Side-chain swaps in a minibinder against a celery lipid-transfer protein

The target was the non-specific lipid-transfer protein of Apium graveolens.

Target sequence: LTCGQVTGKLGGCLGYLKGGGYPSPACCGGVKGLNSLAKTPADRKQACACLKTLAGSVKGINYGAASALPGKCGIRIPYPISPSTDCSRVN

Starting binder sequence: SLEELKEEIREQKEAMREFREVIKEAEEDGDEESVRKLLKMYTENQEDFKELLKKLKEAEEEENQ

Co-folded model of the target and the binder:
Amino acid sequence: LTCGQVTGKLGGCLGYLKGGGYPSPACCGGVKGLNSLAKTPADRKQACACLKTLAGSVKGINYGAASALPGKCGIRIPYPISPSTDCSRVN
Amino acid sequence: SLEELKEEIREQKEAMREFREVIKEAEEDGDEESVRKLLKMYTENQEDFKELLKKLKEAEEEENQ
Repeated sequence: LTCGQVTGKLGGCLGYLKGGGYPSPACCGGVKGLNSLAKTPADRKQACACLKTLAGSVKGINYGAASALPGKCGIRIPYPISPSTDCSRVN
Repeated sequence: SLEELKEEIREQKEAMREFREVIKEAEEDGDEESVRKLLKMYTENQEDFKELLKKLKEAEEEENQ
């Protein structure tokens, strides 16, 4: 499981994360794919670390948009998109 | 299904386009560390996309047999 696999799933969300509004079908499809990709607790901790790196590398992420994303796609995401995430608490 | 695979490819193409825009922004900002990190992720994602294209090609060949 590579960070390219993890963060690539959310590439369609980047516009939403920076600009707000509503996540595109490509964005929500990627979120579903990410959940399917990370099946074990170890995978989910790794995915969390990858998303933390992405969040730290992308300028202008709106944290309100990031926290609203699971609800807008109707999907649970156990690893938030934030450079300050504590991935040790992800199971 | 073949149609689900085509939709996944369409979604991934859009995702890769948006990723390239973010890399371009980091380059314009002169943020070399972020560019390096984003390019590594993008390159790994390209390999994943190549595998997806292989699956599509195989699925299309099975349909034609």

All structures and effects described here were predicted by a model, and none was tested experimentally.

The first variant, E44N, was predicted to bind more loosely than the starting design, which remained the baseline. In the binder's second helix, Glu44 had rested against target Gly4 and hydrogen-bonded to its backbone. The shorter Asn44 kept the contact without the bond, and binder Met41 lost touch with target Cys3. These losses may have outweighed a new bond from binder Asp48 to the backbone of target Gln5.

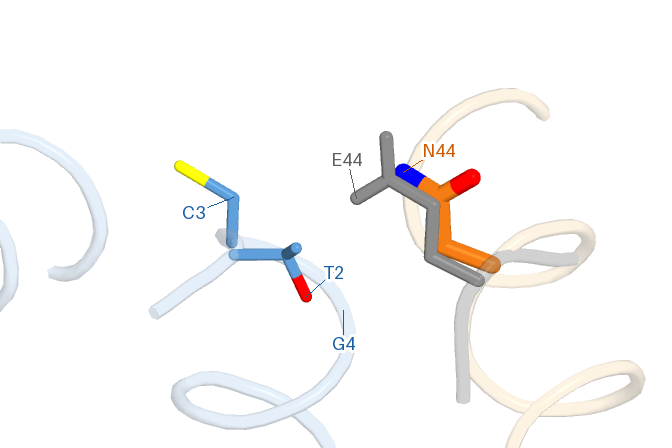
E44N is shown with the old side chain in gray, the new one in orange, and target Thr2, Cys3 and Gly4 in blue. Only one of the repeated predictions is pictured each time, with dashes for its possible hydrogen bonds; the discussion ignores those that don't recur across predictions.

As the model saw it, F19Q made little difference to binding and was not kept. Phe19, in the binder's first helix, had leaned on target Thr7, Leu14 and Leu54, whereas Gln19 only grazed the surface. The ring's contacts therefore seemed to bring little net benefit.

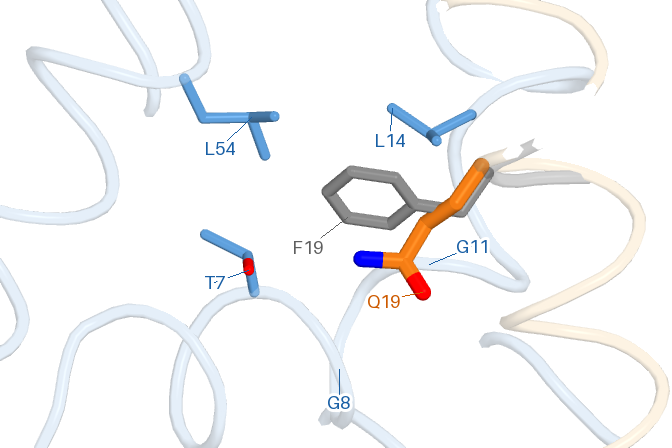
F19Q is shown with target Thr7, Gly8, Gly11, Leu14 and Leu54.

Following D48Y, the complex showed about the same predicted binding, and the baseline stood. Tyr48 lay against target Gln5 from the second helix, as Asp48 had. Binder Asn45 gained a hydrogen bond to the backbone of target Gly4, while binder Glu44 shifted its packing from that glycine to target Thr2.

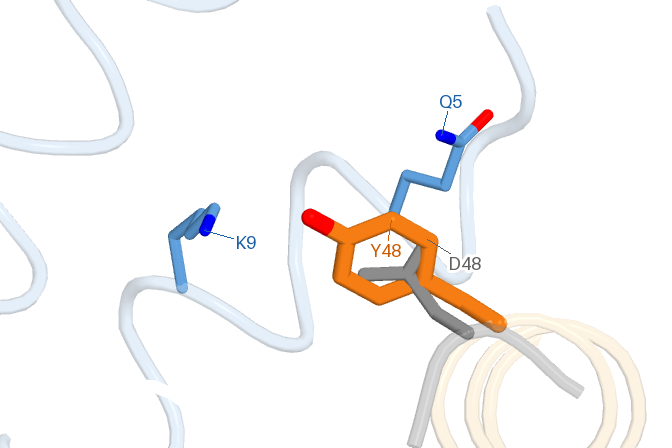
D48Y appears beside target Gln5 and Lys9.

With A15L, affinity was expected to decrease, and the swap was dropped. Ala15, in the first helix, had sat against target Gly11. Leucine also reached target Gly8, Lys9 and Gly12, but binder Glu18 lost its hydrogen bond to the backbone of target Gly15. Glycine-rich surfaces let helices approach closely, and the extra bulk probably disturbed that fit.

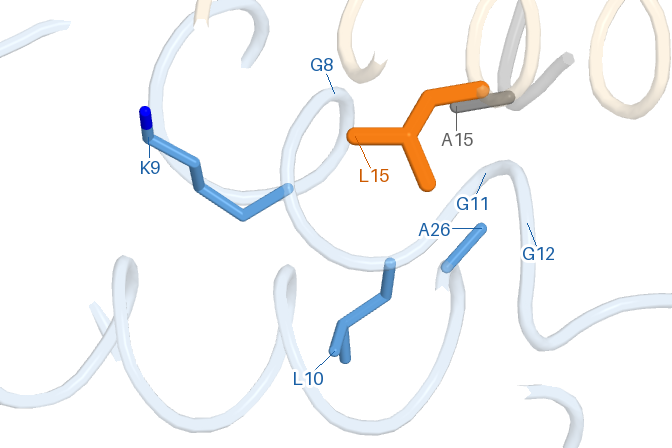
A15L is shown with target Gly8 through Gly12 and Ala26.

E11Q left predicted binding essentially unchanged and was not retained. In the first helix, Glu11 had touched target Ala26 and Gly29, while Gln11 touched only the alanine. Simply removing the charge here seemed to offer nothing.

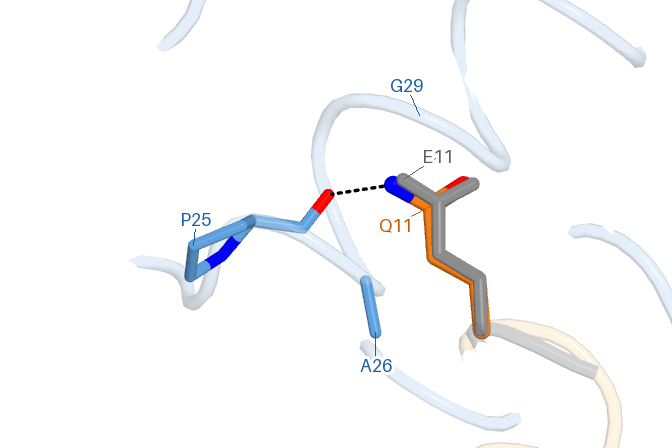
E11Q appears with target Pro25, Ala26 and Gly29.

Once D48Q was in the sequence, computed affinity stayed about level, so the baseline held. Binder Gln48 still met target Gln5, and binder Glu44 added a contact with target Thr2. Acidic, aromatic and amide side chains had now fared alike at position 48, suggesting a tolerant site.

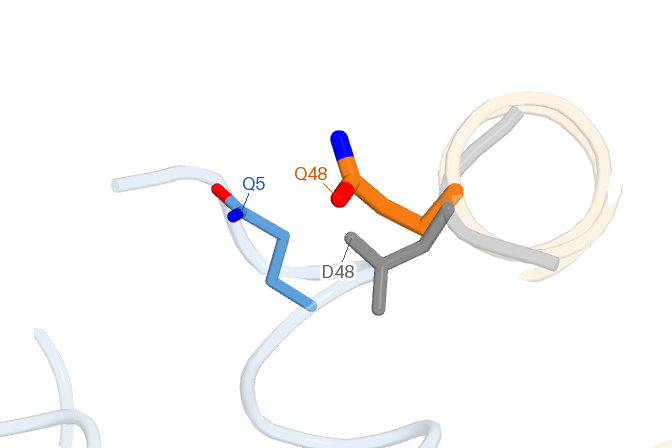
D48Q is shown beside target Gln5.

The F19V variant was predicted to bind more tightly and became the baseline. Valine gave up the ring's packing and only brushed target Thr7, Gly11 and Leu14. Elsewhere, binder Ala15 met target Gly8, binder Asn45 replaced Glu44 in packing against target Gly4, and binder Asp48 bonded to the backbone of target Gln5. A compact nonpolar residue may have let both helices settle better than either phenylalanine or the longer, polar glutamine allowed.

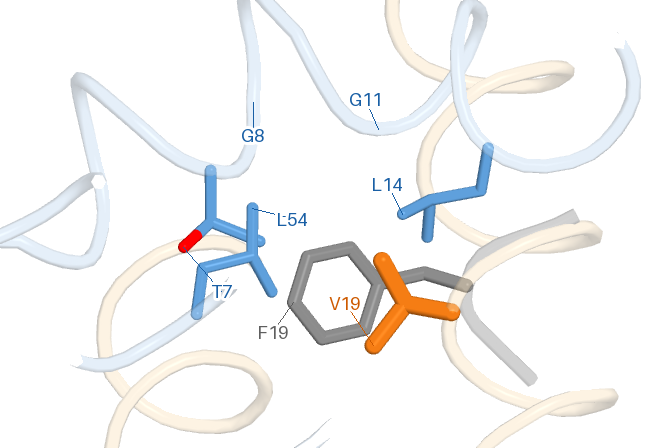
F19V is shown with target Thr7, Gly8, Gly11, Leu14 and Leu54.

By the model's reckoning, N45Q was a non-event for binding, and it was left out. From the second helix, Asn45 had touched target Gly4, and the longer Gln45 extended to target Thr7 and Gly8 as well. Wider contact alone was apparently not enough.

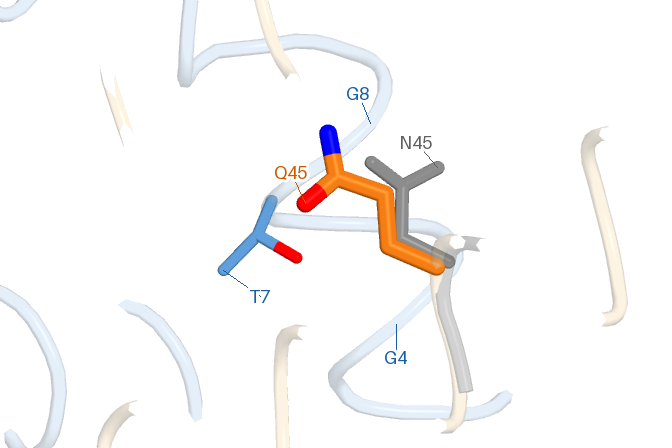
N45Q appears with target Gly4, Thr7 and Gly8.

After L38V, the modelled complex showed impaired binding, so leucine stayed. Leu38, in the second helix, had pressed against target Ser57, but the shorter valine scarcely reached target Leu54 and Ser57. Binder Val22 also lost target Leu14, although binder Glu18 gained target Gly11. Leucine's reach appeared to matter here.

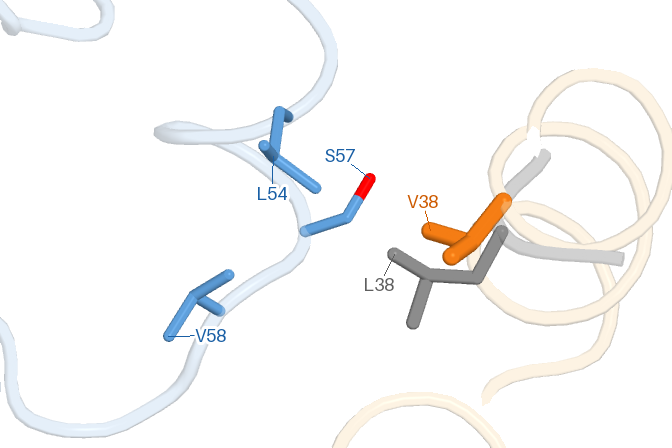
L38V is shown with target Leu54, Ser57 and Val58.

With E11F, affinity was predicted to increase, making F19V+E11F the baseline. Binder Phe11 kept the contacts with target Ala26 and Gly29 and added target Pro25. Aromatic rings often sit well against proline and other small nonpolar residues. Since glutamine had made no difference earlier, the gain plausibly came from covering this patch rather than from losing the charge.

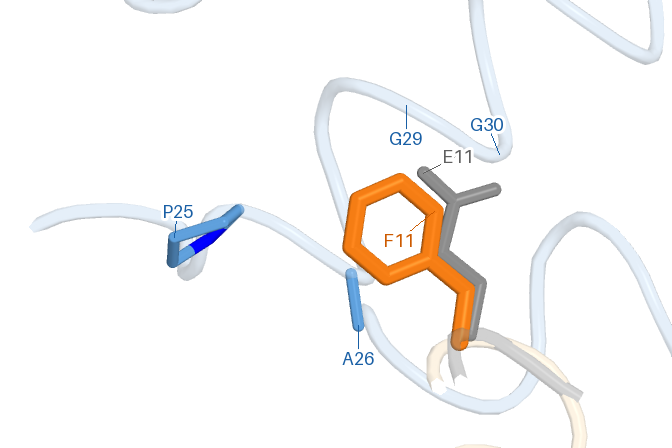
E11F appears with target Pro25, Ala26, Gly29 and Gly30.

K13I left computed binding much as it was and was not adopted. Neither lysine nor isoleucine made lasting contact with the target from this first-helix position, which probably explained the indifference.

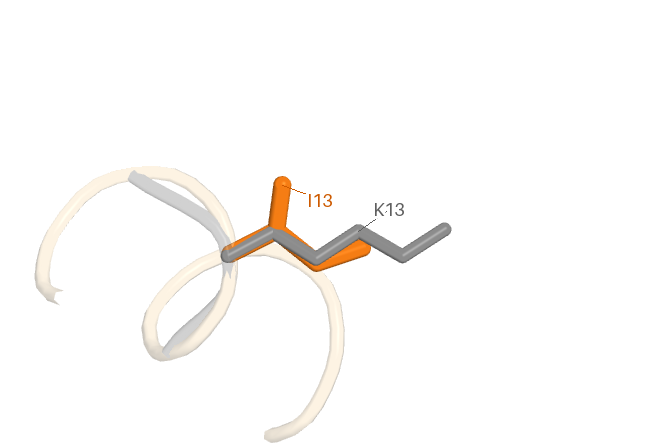
K13I is shown with no target residue near enough to draw.

Once S34A was in place, predicted affinity was about the same, and the baseline stood. Both side chains rested on target Ser57 from the second helix, so the hydroxyl of binder Ser34 seemed dispensable.

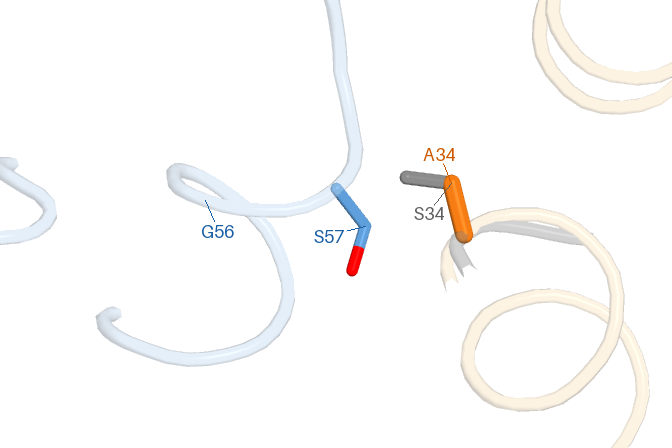
S34A appears beside target Gly56 and Ser57.

The Q12H variant was predicted to hold the target more loosely and was discarded. In the first helix, Gln12 and His12 each lay against target Gly8, so the contacts did not explain the loss.

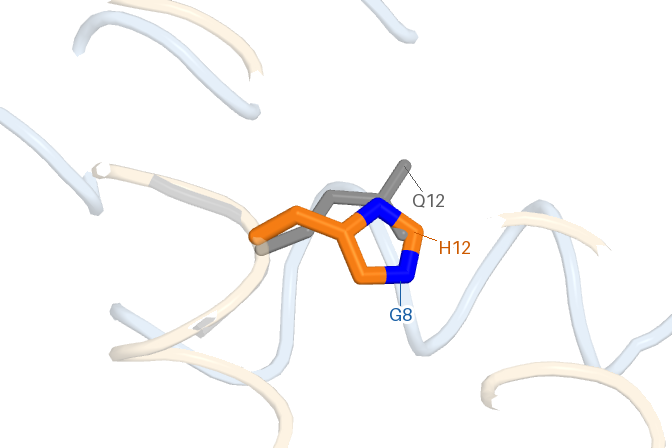
Q12H is shown beside target Gly8.

In the model's view, L38K was a large loss for binding, and it was rejected. Binder Leu38 had rested on target Ser57, but the lysine variant could not be placed reliably on the target, leaving its contacts unknown. A charge may have been costly so near the nonpolar target residues Leu54 and Val58.

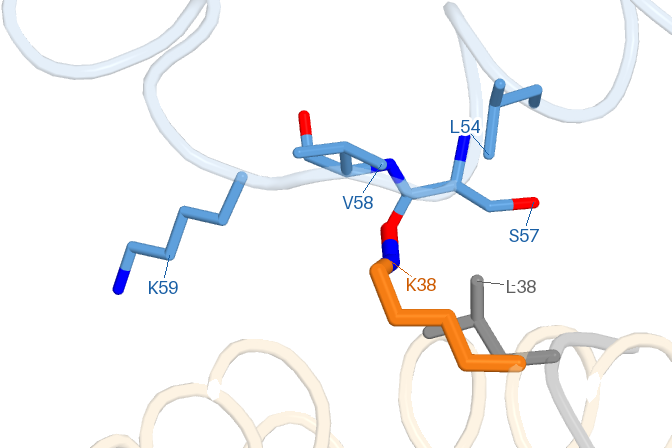
L38K appears with target Leu54, Ser57, Val58 and Lys59.

Following E25R, predicted binding was roughly unchanged, and glutamate stayed. Glu25, in the first helix, had formed a salt bridge with target Lys18, and arginine put a positive charge beside that lysine instead. The pairing evidently counted for little, perhaps because water screened these flexible side chains.

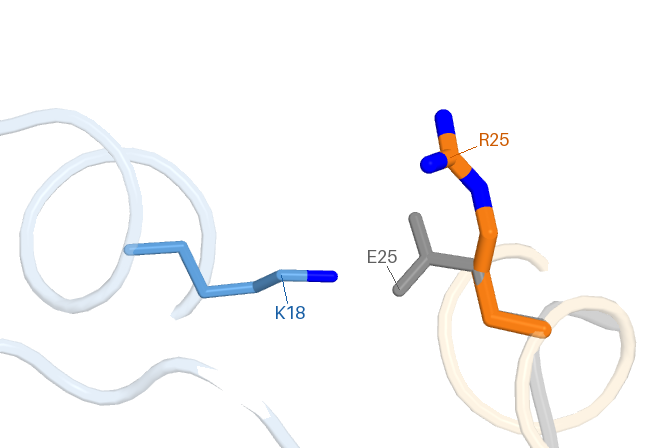
E25R is shown with target Lys18.

With A15Q, affinity was expected to fall sharply, so alanine remained. Binder Gln15 touched target Gly8 and Gly11 and bonded to the backbone of target Gly12, while binder Gln12 bonded to that of target Gly8. However, binder Phe11 lost target Pro25, binder Glu14 lost target Ala26, and binder Glu18 lost its bond to the backbone of target Leu14. As with leucine, a larger residue seemed to win local contacts at its neighbors' expense.

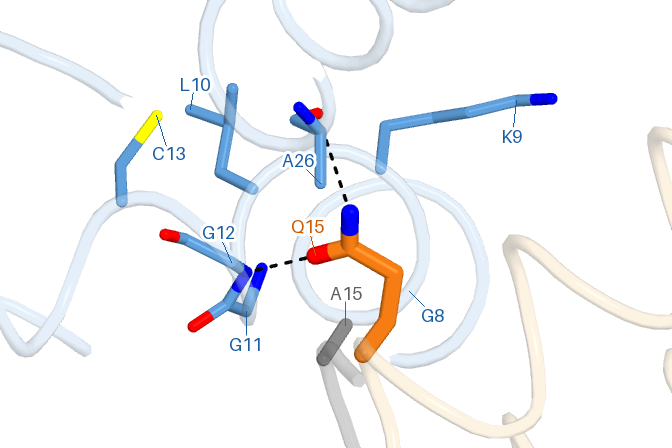
A15Q appears with target Gly8 through Cys13 and Ala26.

E25Q left modelled binding about the same and was not carried forward. Binder Gln25 gave up the salt bridge to target Lys18 and found no lasting replacement. Together with the arginine result, this suggested that the bridge was optional.

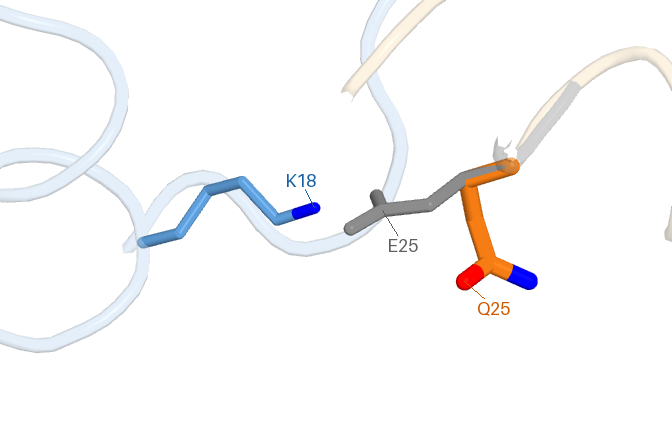
E25Q is shown with target Lys18.

Once L38N was in the sequence, predicted affinity was far lower, and the swap was dropped. Where binder Leu38 had packed against target Ser57, no dependable arrangement of the complex emerged with asparagine. This shorter, polar side chain, taken with valine and lysine, suggested that the position needed both reach and nonpolar character.

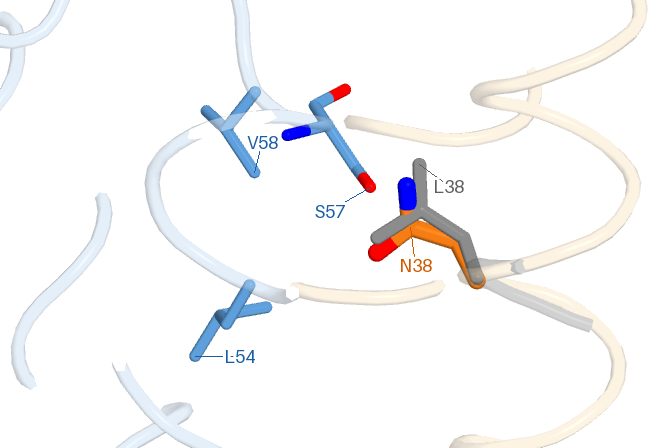
The L38N variant is laid onto the earlier design's pose, with target Leu54, Ser57 and Val58.

The V19E variant was predicted to bind more loosely, so valine was kept. Like Val19, binder Glu19 only skimmed target Thr7, Gly11 and Leu14, with a light touch on target Gly8 too. Binder Gln12 lost its contact with that Gly8, and binder Asp48 lost its bond to the backbone of target Gln5. A longer, charged residue may have undone the seating that valine permitted.

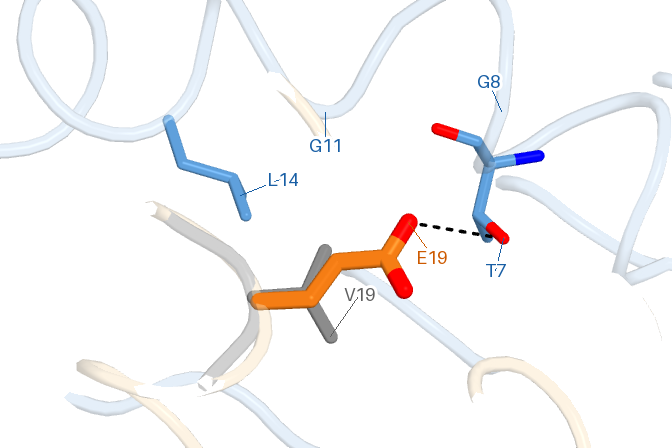
V19E appears with target Thr7, Gly8, Gly11 and Leu14.

The best design overall was F19V+E11F. It was predicted to bind far better than the starting design, and its interface was modelled with confidence.

Final binder sequence: SLEELKEEIRFQKEAMREVREVIKEAEEDGDEESVRKLLKMYTENQEDFKELLKKLKEAEEEENQ

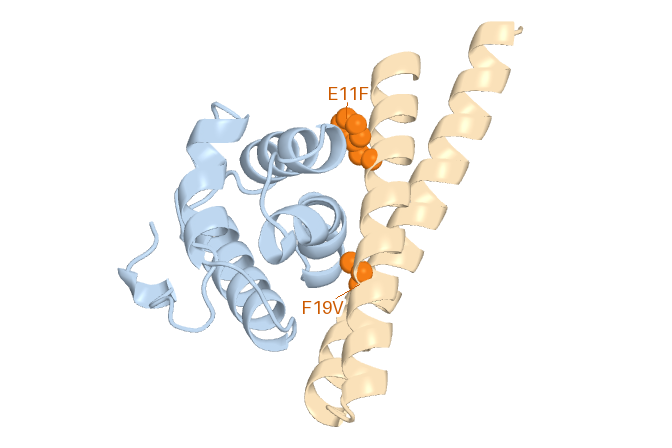
The whole final complex is shown with the target in pale blue, the binder in pale orange, and the F19V+E11F side chains as orange spheres.

The predictions favored a binder whose helices lay close against the target's glycine-rich surface. On the binder's first helix, that meant an aromatic Phe11 over target Pro25, Ala26 and Gly29, glutamine rather than histidine at position 12, a tiny Ala15 against target Gly11, and a compact nonpolar Val19. On the second, it meant Leu38 against target Ser57 and Glu44 reaching the backbone of target Gly4. Binder Glu18 bonded to the backbone of target Leu14 and Gly15, and binder Val22 and Met41 supplied nonpolar packing, though none of these was swapped to test its importance.

Binder positions 13, 25, 34, 45 and 48 tolerated the swaps tried without benefiting from them. The predictions argued against extra bulk at 15, a large or polar residue in place of valine at 19, and asparagine at 44. At 38 they disfavored a shorter side chain and, much more strongly, a polar or charged one.